Editing a Minibinder Against a Histone Family DNA-Binding Protein

The target is a histone family DNA-binding protein from Desulfovibrionaceae.

Target sequence: MSIDTKTFANALRDTMPQCLASMDDAEKVMTVMSTVITNALKNQDTVYFEGIGEWRSELADGRKKVIFTPDRILMDAVNE

Starting binder sequence: SRSRDRFEFRISRRLKRRLVRLLEAGRPDEAYDELDAEHRRQARRFRREQGREDAFARALAAIFAQIGRHGTRDDKREFLEIILGV

The predicted pose of the binder on its target:
């Protein structure tokens, strides 16, 4: 399962409704966040967004694999 | 009233002006730190008033921490410009 960019953008708008008036602005923040998440995974940090899921990287056979685990809330909503 | 059930981060006009001035002065790391500090202050206030942590406040704090730890100066500037509408 892949994470929809709009799901992250909407969550961000809900938290900061005065700052991200348009979805376009929220998607620009998502681009910044994608860059930061990439850097975190390069450093093997875990990134967790409640209601969305968790990213982590695992090193296997000299290559990093990125593993995303969806939150239960997201999985329940998708399977209604 | 349903407004007290979740955290919403708000940026005052005074804070916005200060952060914009820092960006114009080429000091995005300082502007970023001030925005992060304000978020933490509002999250602490929400927790005290509600007697619980808010999932969105926690998620936003995680975002701030990741950008602070792994973001470049340009990442922080871009984030701030989007948030402040400049």
């Amino acid at each position: 399962m892949s994470i929809d960019t709009k799901t992250f953008a909407n969550a961000l708008r809900d938290t900061m409704p005065q700052c991200l008036a348009s979805m376009d602005d929220a998607e620009k923040v998502m681009t910044v966040m994608s860059t930061v998440i990439t850097n975190a995974l390069k450093n093997q940090d875990t990134v967790y967004f409640e209601g969305i899921g968790e990213w982590r990287s695992e090193l296997a056979d000299g290559r990093k694999k990125v593993i995303f685990t969806p939150d239960r809330i997201l999985m329940d909503a998708v399977n209604e | 009233s349903r407004s007290r059930d979740r955290f919403e981060f708000r940026i005052s006009r005074r804070l916005k002006r200060r952060l914009v001035r820092l960006l114009e002065a080429g000091r995005p790391d300082e502007a970023y730190d001030e925005l992060d500090a304000e978020h933490r202050r509002q999250a602490r206030r929400f927790r005290r008033e509600q007697g619980r942590e808010d999932a969105f406040a926690r998620a936003l704090a995680a975002i701030f921490a990741q950008i602070g730890r792994h973001g470049t100066r340009d990442d922080k500037r871009e984030f701030l410009e989007i948030i402040l509408g400049v």

Every structure described here, and every gain, loss or neutral effect, is a computational estimate rather than a measurement.

Each trial edits the best design so far, called the parent, and is compared with it. Trial 1 makes the edit A65→R in helix 3 of the starting binder, where alanine has no steady contact with the target. Binding is predicted to be enhanced, and the variant becomes the parent. The arginine just reaches target Y48 and E50. A long, positive side chain may benefit from the nearby glutamate, although no salt bridge appears.

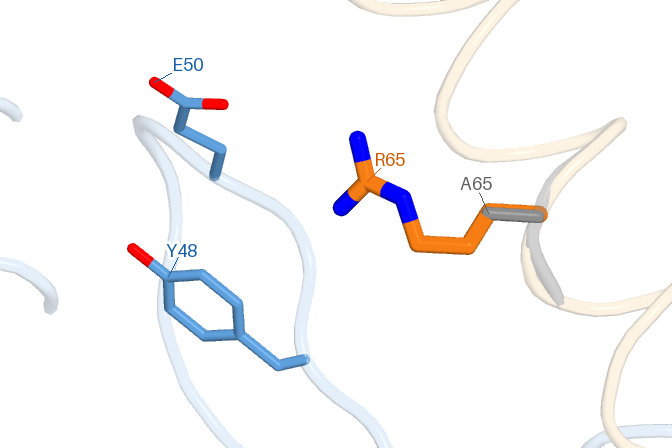
A65→R near target Y48 and E50, with the old binder laid onto the new pose, the old side chain in gray, the new one in orange and target residues in blue. Dashes in these pictures mark polar contacts in a single prediction; the text goes by what most predictions agree on, which may be fewer bonds.

Trial 2 makes F9→S in a binder loop. The phenylalanine packs against target M16, and its backbone hydrogen-bonds to that of target T15. The edited complex is expected to form less readily, so the parent stays. Serine keeps both interactions, but a small polar group probably covers the methionine less well than an aromatic ring does.

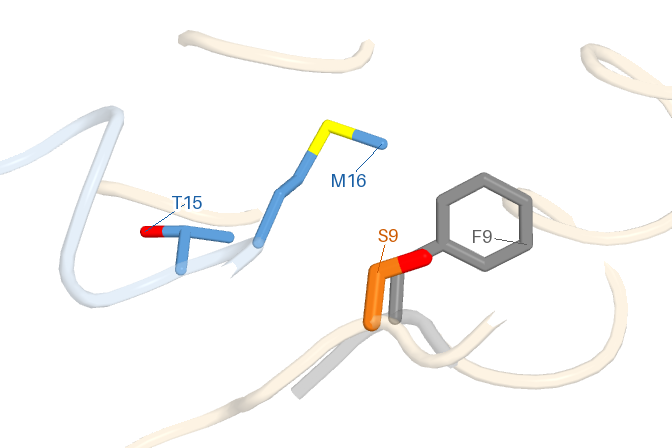
F9→S beside target T15 and M16.

Trial 3 combines I11→H in the loop with I67→M in helix 3. Binder I11 makes a backbone hydrogen bond to target Q18, and binder I67 rests on target M33. The predicted outcome for engagement of the target is essentially no change, and neither edit is kept. Histidine retains the bond and adds contact with target C19, while methionine still meets M33. Binder L60 trades target M16 for L12. The pair seems to rearrange the packing without improving it.

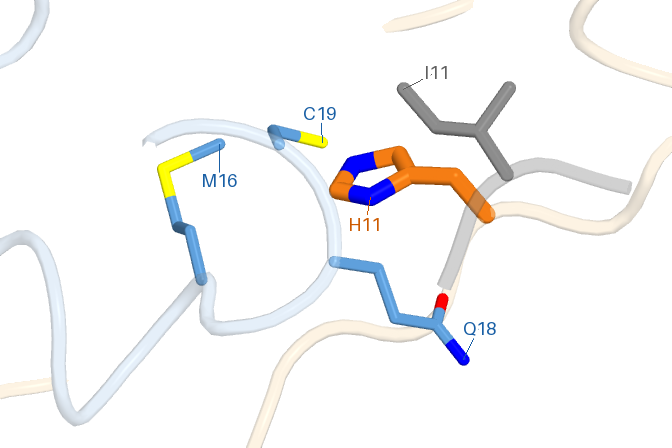
I11→H with target M16, Q18 and C19.

Trial 4 pairs R65→K with Q66→H in helix 3. Binder R65 grazes target Y48 and E50, while binder Q66 packs against target M33, V47 and F49 and hydrogen-bonds to the Y48 backbone. The modelled interface binds worse, and the parent is retained. Lysine makes no steady contact. Histidine keeps V47 and F49 and reaches target V36 and I37, but loses M33 and the hydrogen bond. Glutamine's flexible amide may suit the target strand better than a ring, though either edit could be responsible.

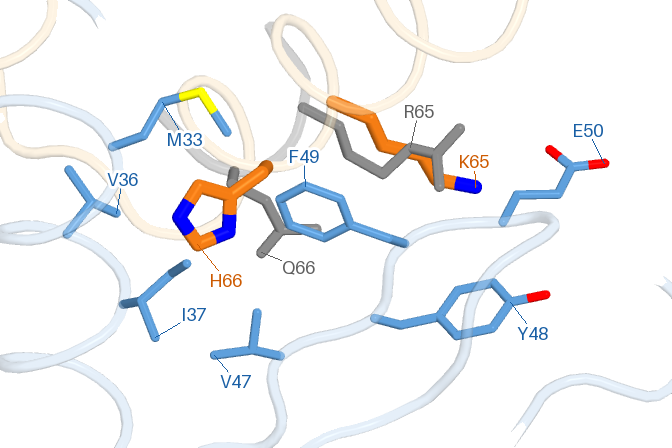
Q66→H and R65→K with target M33, V36, I37 and V47 through E50.

Trial 5 makes I63→V, shortening a helix 3 side chain that lies against target M33. The computed effect on binding is detrimental, and the edit is dropped. Valine still touches M33, so the contacts offer no clear explanation. With one carbon fewer, it may fill the space less snugly in this parent.

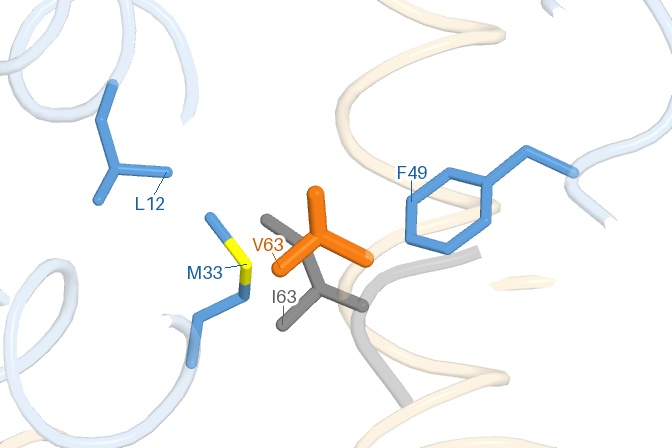
I63→V among target L12, M33 and F49.

Trial 6 makes R69→I in helix 3, where the arginine only brushes target T46. The predicted interaction is practically unaffected, and the parent stays. Isoleucine has no steady contact with the target. The position appears peripheral, with little to lose by removing the charge and little to gain from this hydrophobic replacement.

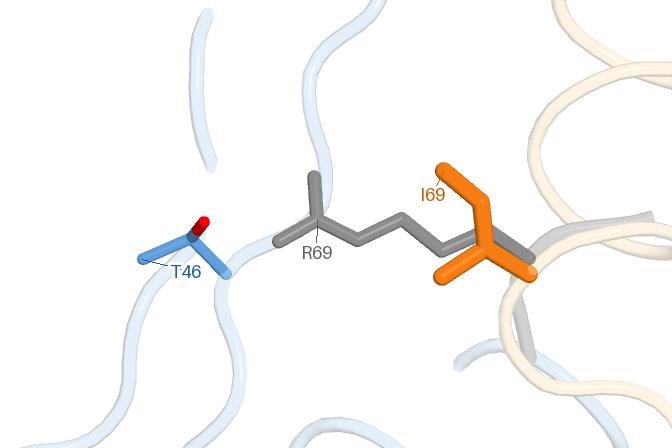
R69→I near target T46.

Trial 7 changes the binder by F9→L in the loop and I83→R in helix 4. Binder F9 bonds to the target T15 backbone and covers target M16, while binder I83 sits against target M16, C19 and L20. What follows is a severe predicted impairment of binding, and both edits are discarded. The variant cannot be placed on the target with confidence, so its contacts are unknown. Forcing a charge into a hydrophobic patch is a plausible cause, but losing the aromatic ring may also matter.

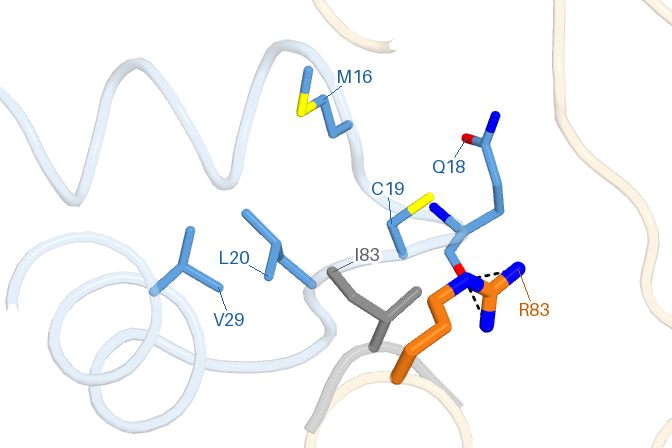
I83→R with target M16, Q18, C19, L20 and V29.

Trial 8 makes F56→R in helix 3, replacing a ring that packs against target T15. The complex is predicted to form more readily, and this variant becomes the parent. Arginine keeps the T15 contact, extends to target D14 and forms a salt bridge with it. It probably suits this polar spot because its hydrocarbon stem can pack while its charged tip pairs with the aspartate.

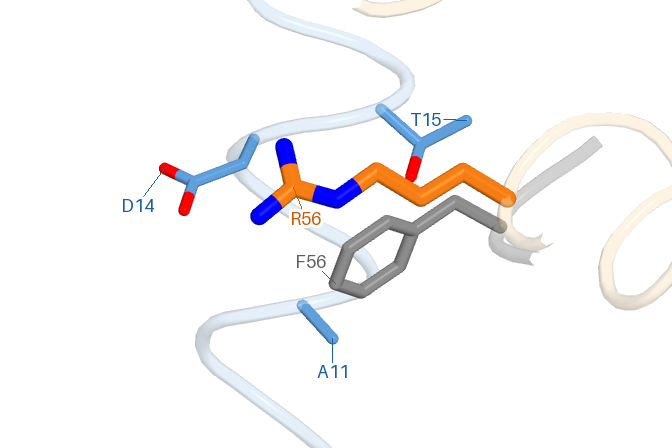
F56→R with target A11, D14 and T15.

Trial 9 makes I83→V in helix 4, where the isoleucine contacts target M16. The computed outcome for engagement is a loss, so isoleucine stays. Valine touches target C19 instead. Binder I11 also settles against C19 and gives up its backbone hydrogen bond to target Q18. In this parent, the new packing apparently does not repay the lost interactions.

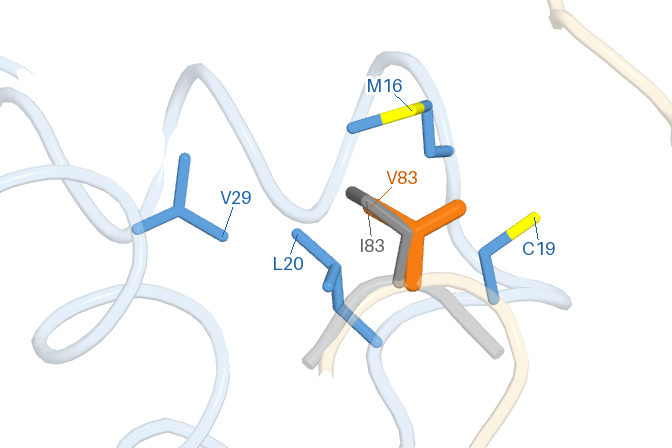
I83→V among target M16, C19, L20 and V29.

Trial 10 returns to I63→V, now in the parent carrying R56, with binder I63 still resting on target M33. The interface is predicted to bind about as well as before, and the edit is not adopted. Valine contacts target F8 and L12 as well as M33, and binder A59 and L60 reach F8 and L12, respectively. Elsewhere, binder R10, R56 and H70 lose contact with target Q18, T15 and D45. Repacking may offset the smaller side chain here, which would explain the difference from trial 5.

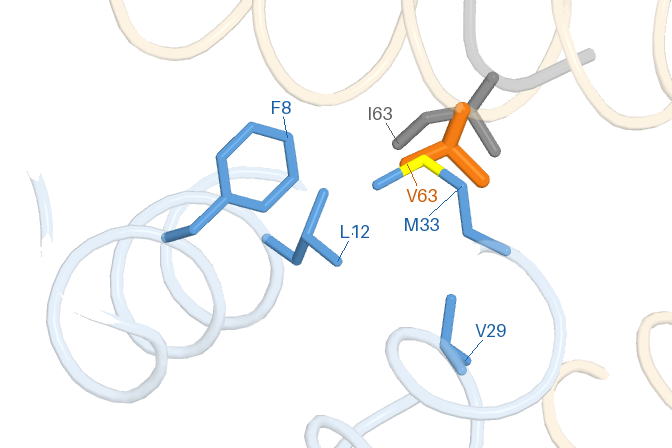
I63→V among target F8, L12, V29 and M33.

Trial 11 makes F79→I in helix 4, where the ring lies on target V29. The modelled effect on binding is about neutral, and the parent is unchanged. Isoleucine touches target V29 and V32, while binder R56 and L60 slip off target T15. These valines seem to accept either an aromatic or a branched hydrophobic partner.

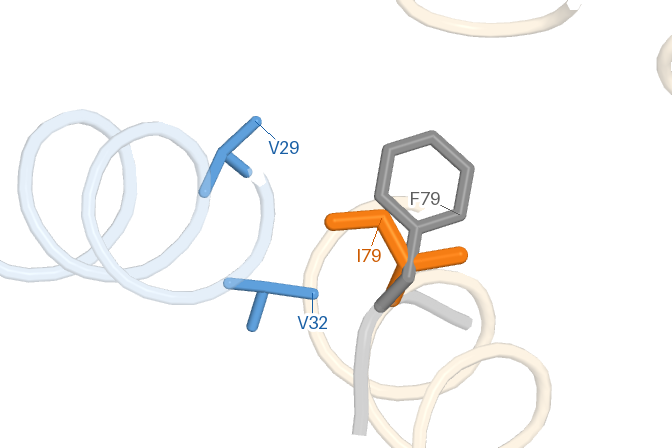
F79→I beside target V29 and V32.

Trial 12 makes R6→M at a binder loop position with no steady target contact. The interaction is predicted to suffer, and arginine is retained. Methionine makes no steady contact either, and binder R56 even gains a hydrogen bond to the target D14 backbone. The contacts do not explain the result, although removing a positive charge near D14 could contribute.

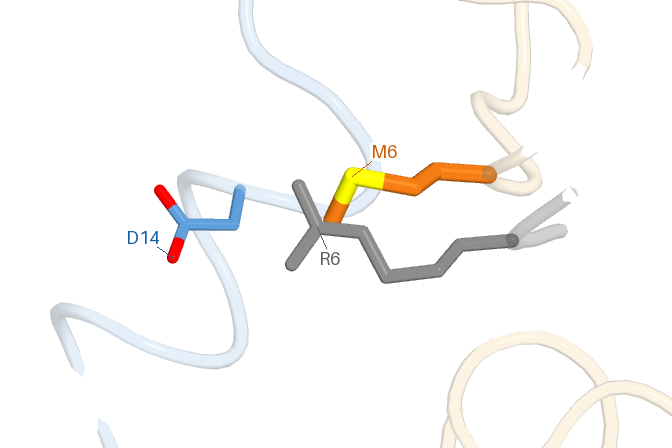
R6→M with target D14.

Trial 13 changes the binder loop by E8→Y and I11→M. The glutamate packs against target P17, and the isoleucine makes a backbone hydrogen bond to target Q18. Binding is expected to be impaired, and neither edit is carried forward. Both interactions survive, and methionine adds target C19, but binder R10 loses target Q18 and binder H70 loses target V36. The pair may unsettle its surroundings, though this trial cannot separate the two edits.

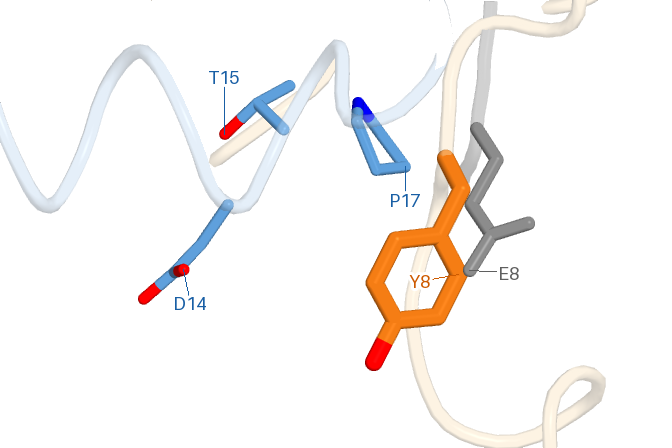
E8→Y with target D14, T15 and P17.

Trial 14 makes F7→M in the binder loop, where the ring rests on target T15. The complex is computed to form less readily, so the parent stays. Methionine makes only glancing contact with T15, and a new salt bridge between binder R6 and target D14 does not rescue the variant. A broad, rigid ring may support this part of the loop better than a flexible chain.

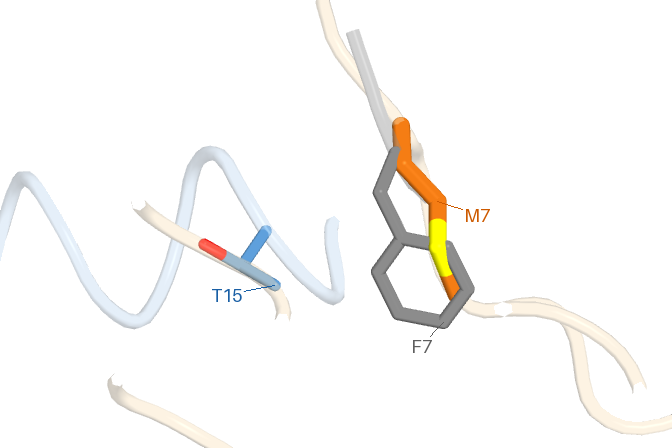
F7→M beside target T15.

Trial 15 combines I82→A and I83→V in helix 4. Binder I82 packs against target D25, K28 and V29, and binder I83 against target M16. The predicted outcome for engagement is an improvement, and the variant becomes the parent. Alanine keeps only D25, while valine packs against target C19 and forms a backbone-to-backbone hydrogen bond with target L20. The gain comes even though binder R56 loses its salt bridge and binder F7 leaves target T15. Since I83→V alone was unfavorable in the same parent, the benefit depends on I82→A, by itself or in combination. Less bulk may let the helix end approach closely enough for the backbones to pair.

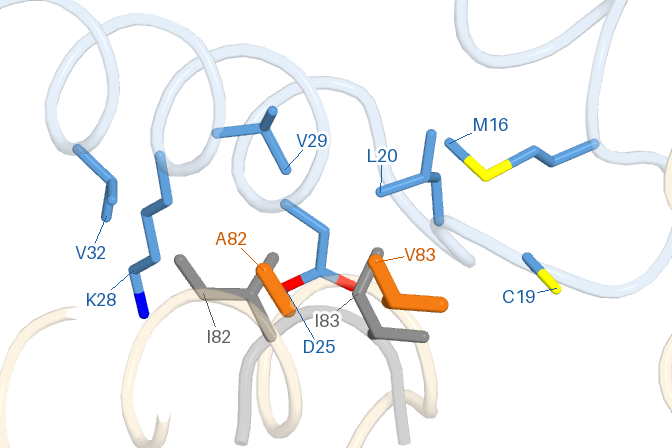
I82→A and I83→V with target M16, C19, L20, D25, K28, V29 and V32.

Trial 16 pairs E78→Q with A82→V in helix 4. Binder E78 skims target V32, and binder A82 touches target D25. The modelled interface binds far worse, and both edits are rejected. Glutamine packs against V32 and valine reaches target D25, K28 and V29, but the backbone bond between binder V83 and target L20 disappears. This fits the idea that bulk at position 82 holds the helix away, although the lost charge at position 78 may share the blame. More side-chain contact need not mean a better fit.

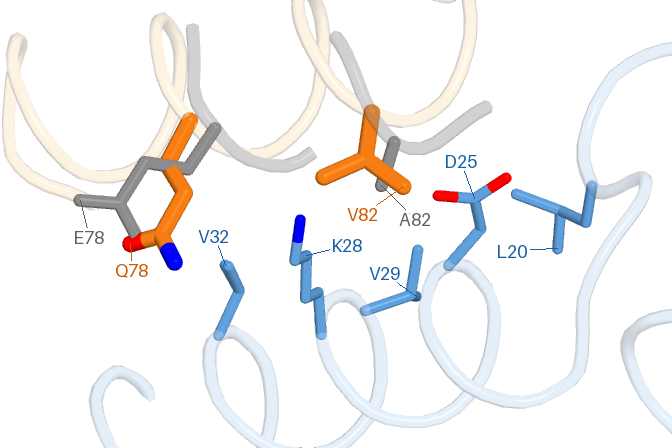
A82→V and E78→Q with target L20, D25, K28, V29 and V32.

Trial 17 makes E8→Y alone, in the binder loop where the glutamate lies against target P17. The predicted effect on binding is roughly neutral, and the edit is not kept. Tyrosine spreads across target D14, T15 and P17, and binder R56 regains its salt bridge with D14, without a net benefit. This casts some suspicion on I11→M in trial 13, but the parents differ.

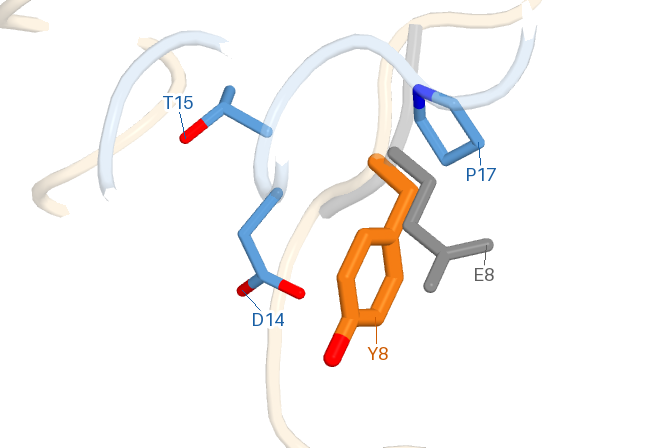
E8→Y beside target D14, T15 and P17.

Trial 18 combines A59→L and A62→G in helix 3. Binder A59 has no steady target contact, while binder A62 packs against target F49. The interaction is predicted to benefit, and both edits are kept. Leucine now packs against F49, which glycine scarcely touches. The larger hydrophobic side chain may cover the ring better, with glycine making room, but neither edit is tested alone.

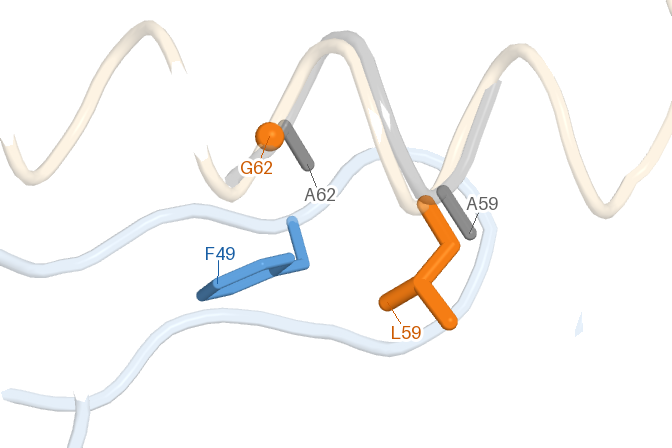
A62→G and A59→L beside target F49.

This variant is the best design overall. It carries F56→R, A59→L, A62→G, A65→R, I82→A and I83→V, has a confidently modelled interface, and is predicted to bind far better than the starting design.

Final binder sequence: SRSRDRFEFRISRRLKRRLVRLLEAGRPDEAYDELDAEHRRQARRFRREQGREDARARLLAGIFRQIGRHGTRDDKREFLEAVLGV

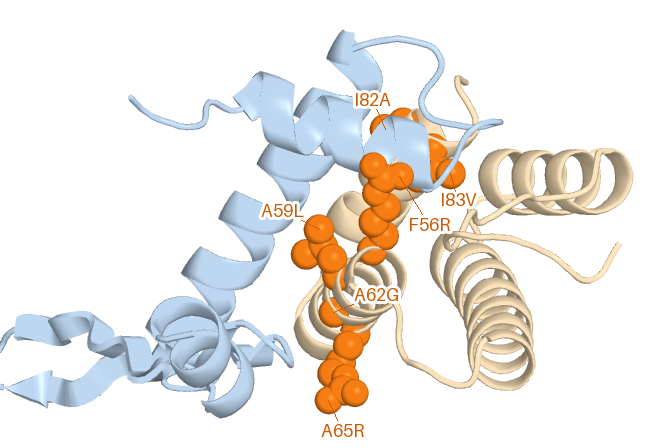
The whole final complex, with the target in pale blue, the binder in pale orange and side chains that differ from the start as orange spheres.

Against this target, the predictions favor a hydrophobic center bordered by backbone hydrogen bonds and well-placed charges. Binder L60, I63, I67 and F79 cover target M16, V29, V32 and M33, with isoleucine also tolerated at 79. Leucine at binder position 59, together with glycine at 62, suits target F49, and binder Q66 both packs there and bonds to the target Y48 backbone. In the binder loop, phenylalanine is preferred to serine at 9 and to methionine at 7, and F9 pairs its backbone with target T15. Arginine is favored at binder position 56, facing target D14, at 65, near target E50, and, for less clear reasons, at 6. At the end of helix 4, the small pair A82 and V83 accompanies a backbone bond to target L20.

The predictions discourage shortening binder I83 while I82 remains, and give no reason to shorten I63. They also caution against a charge at binder position 83, renewed bulk at 82 and histidine at 66, although each of these is seen only alongside another edit.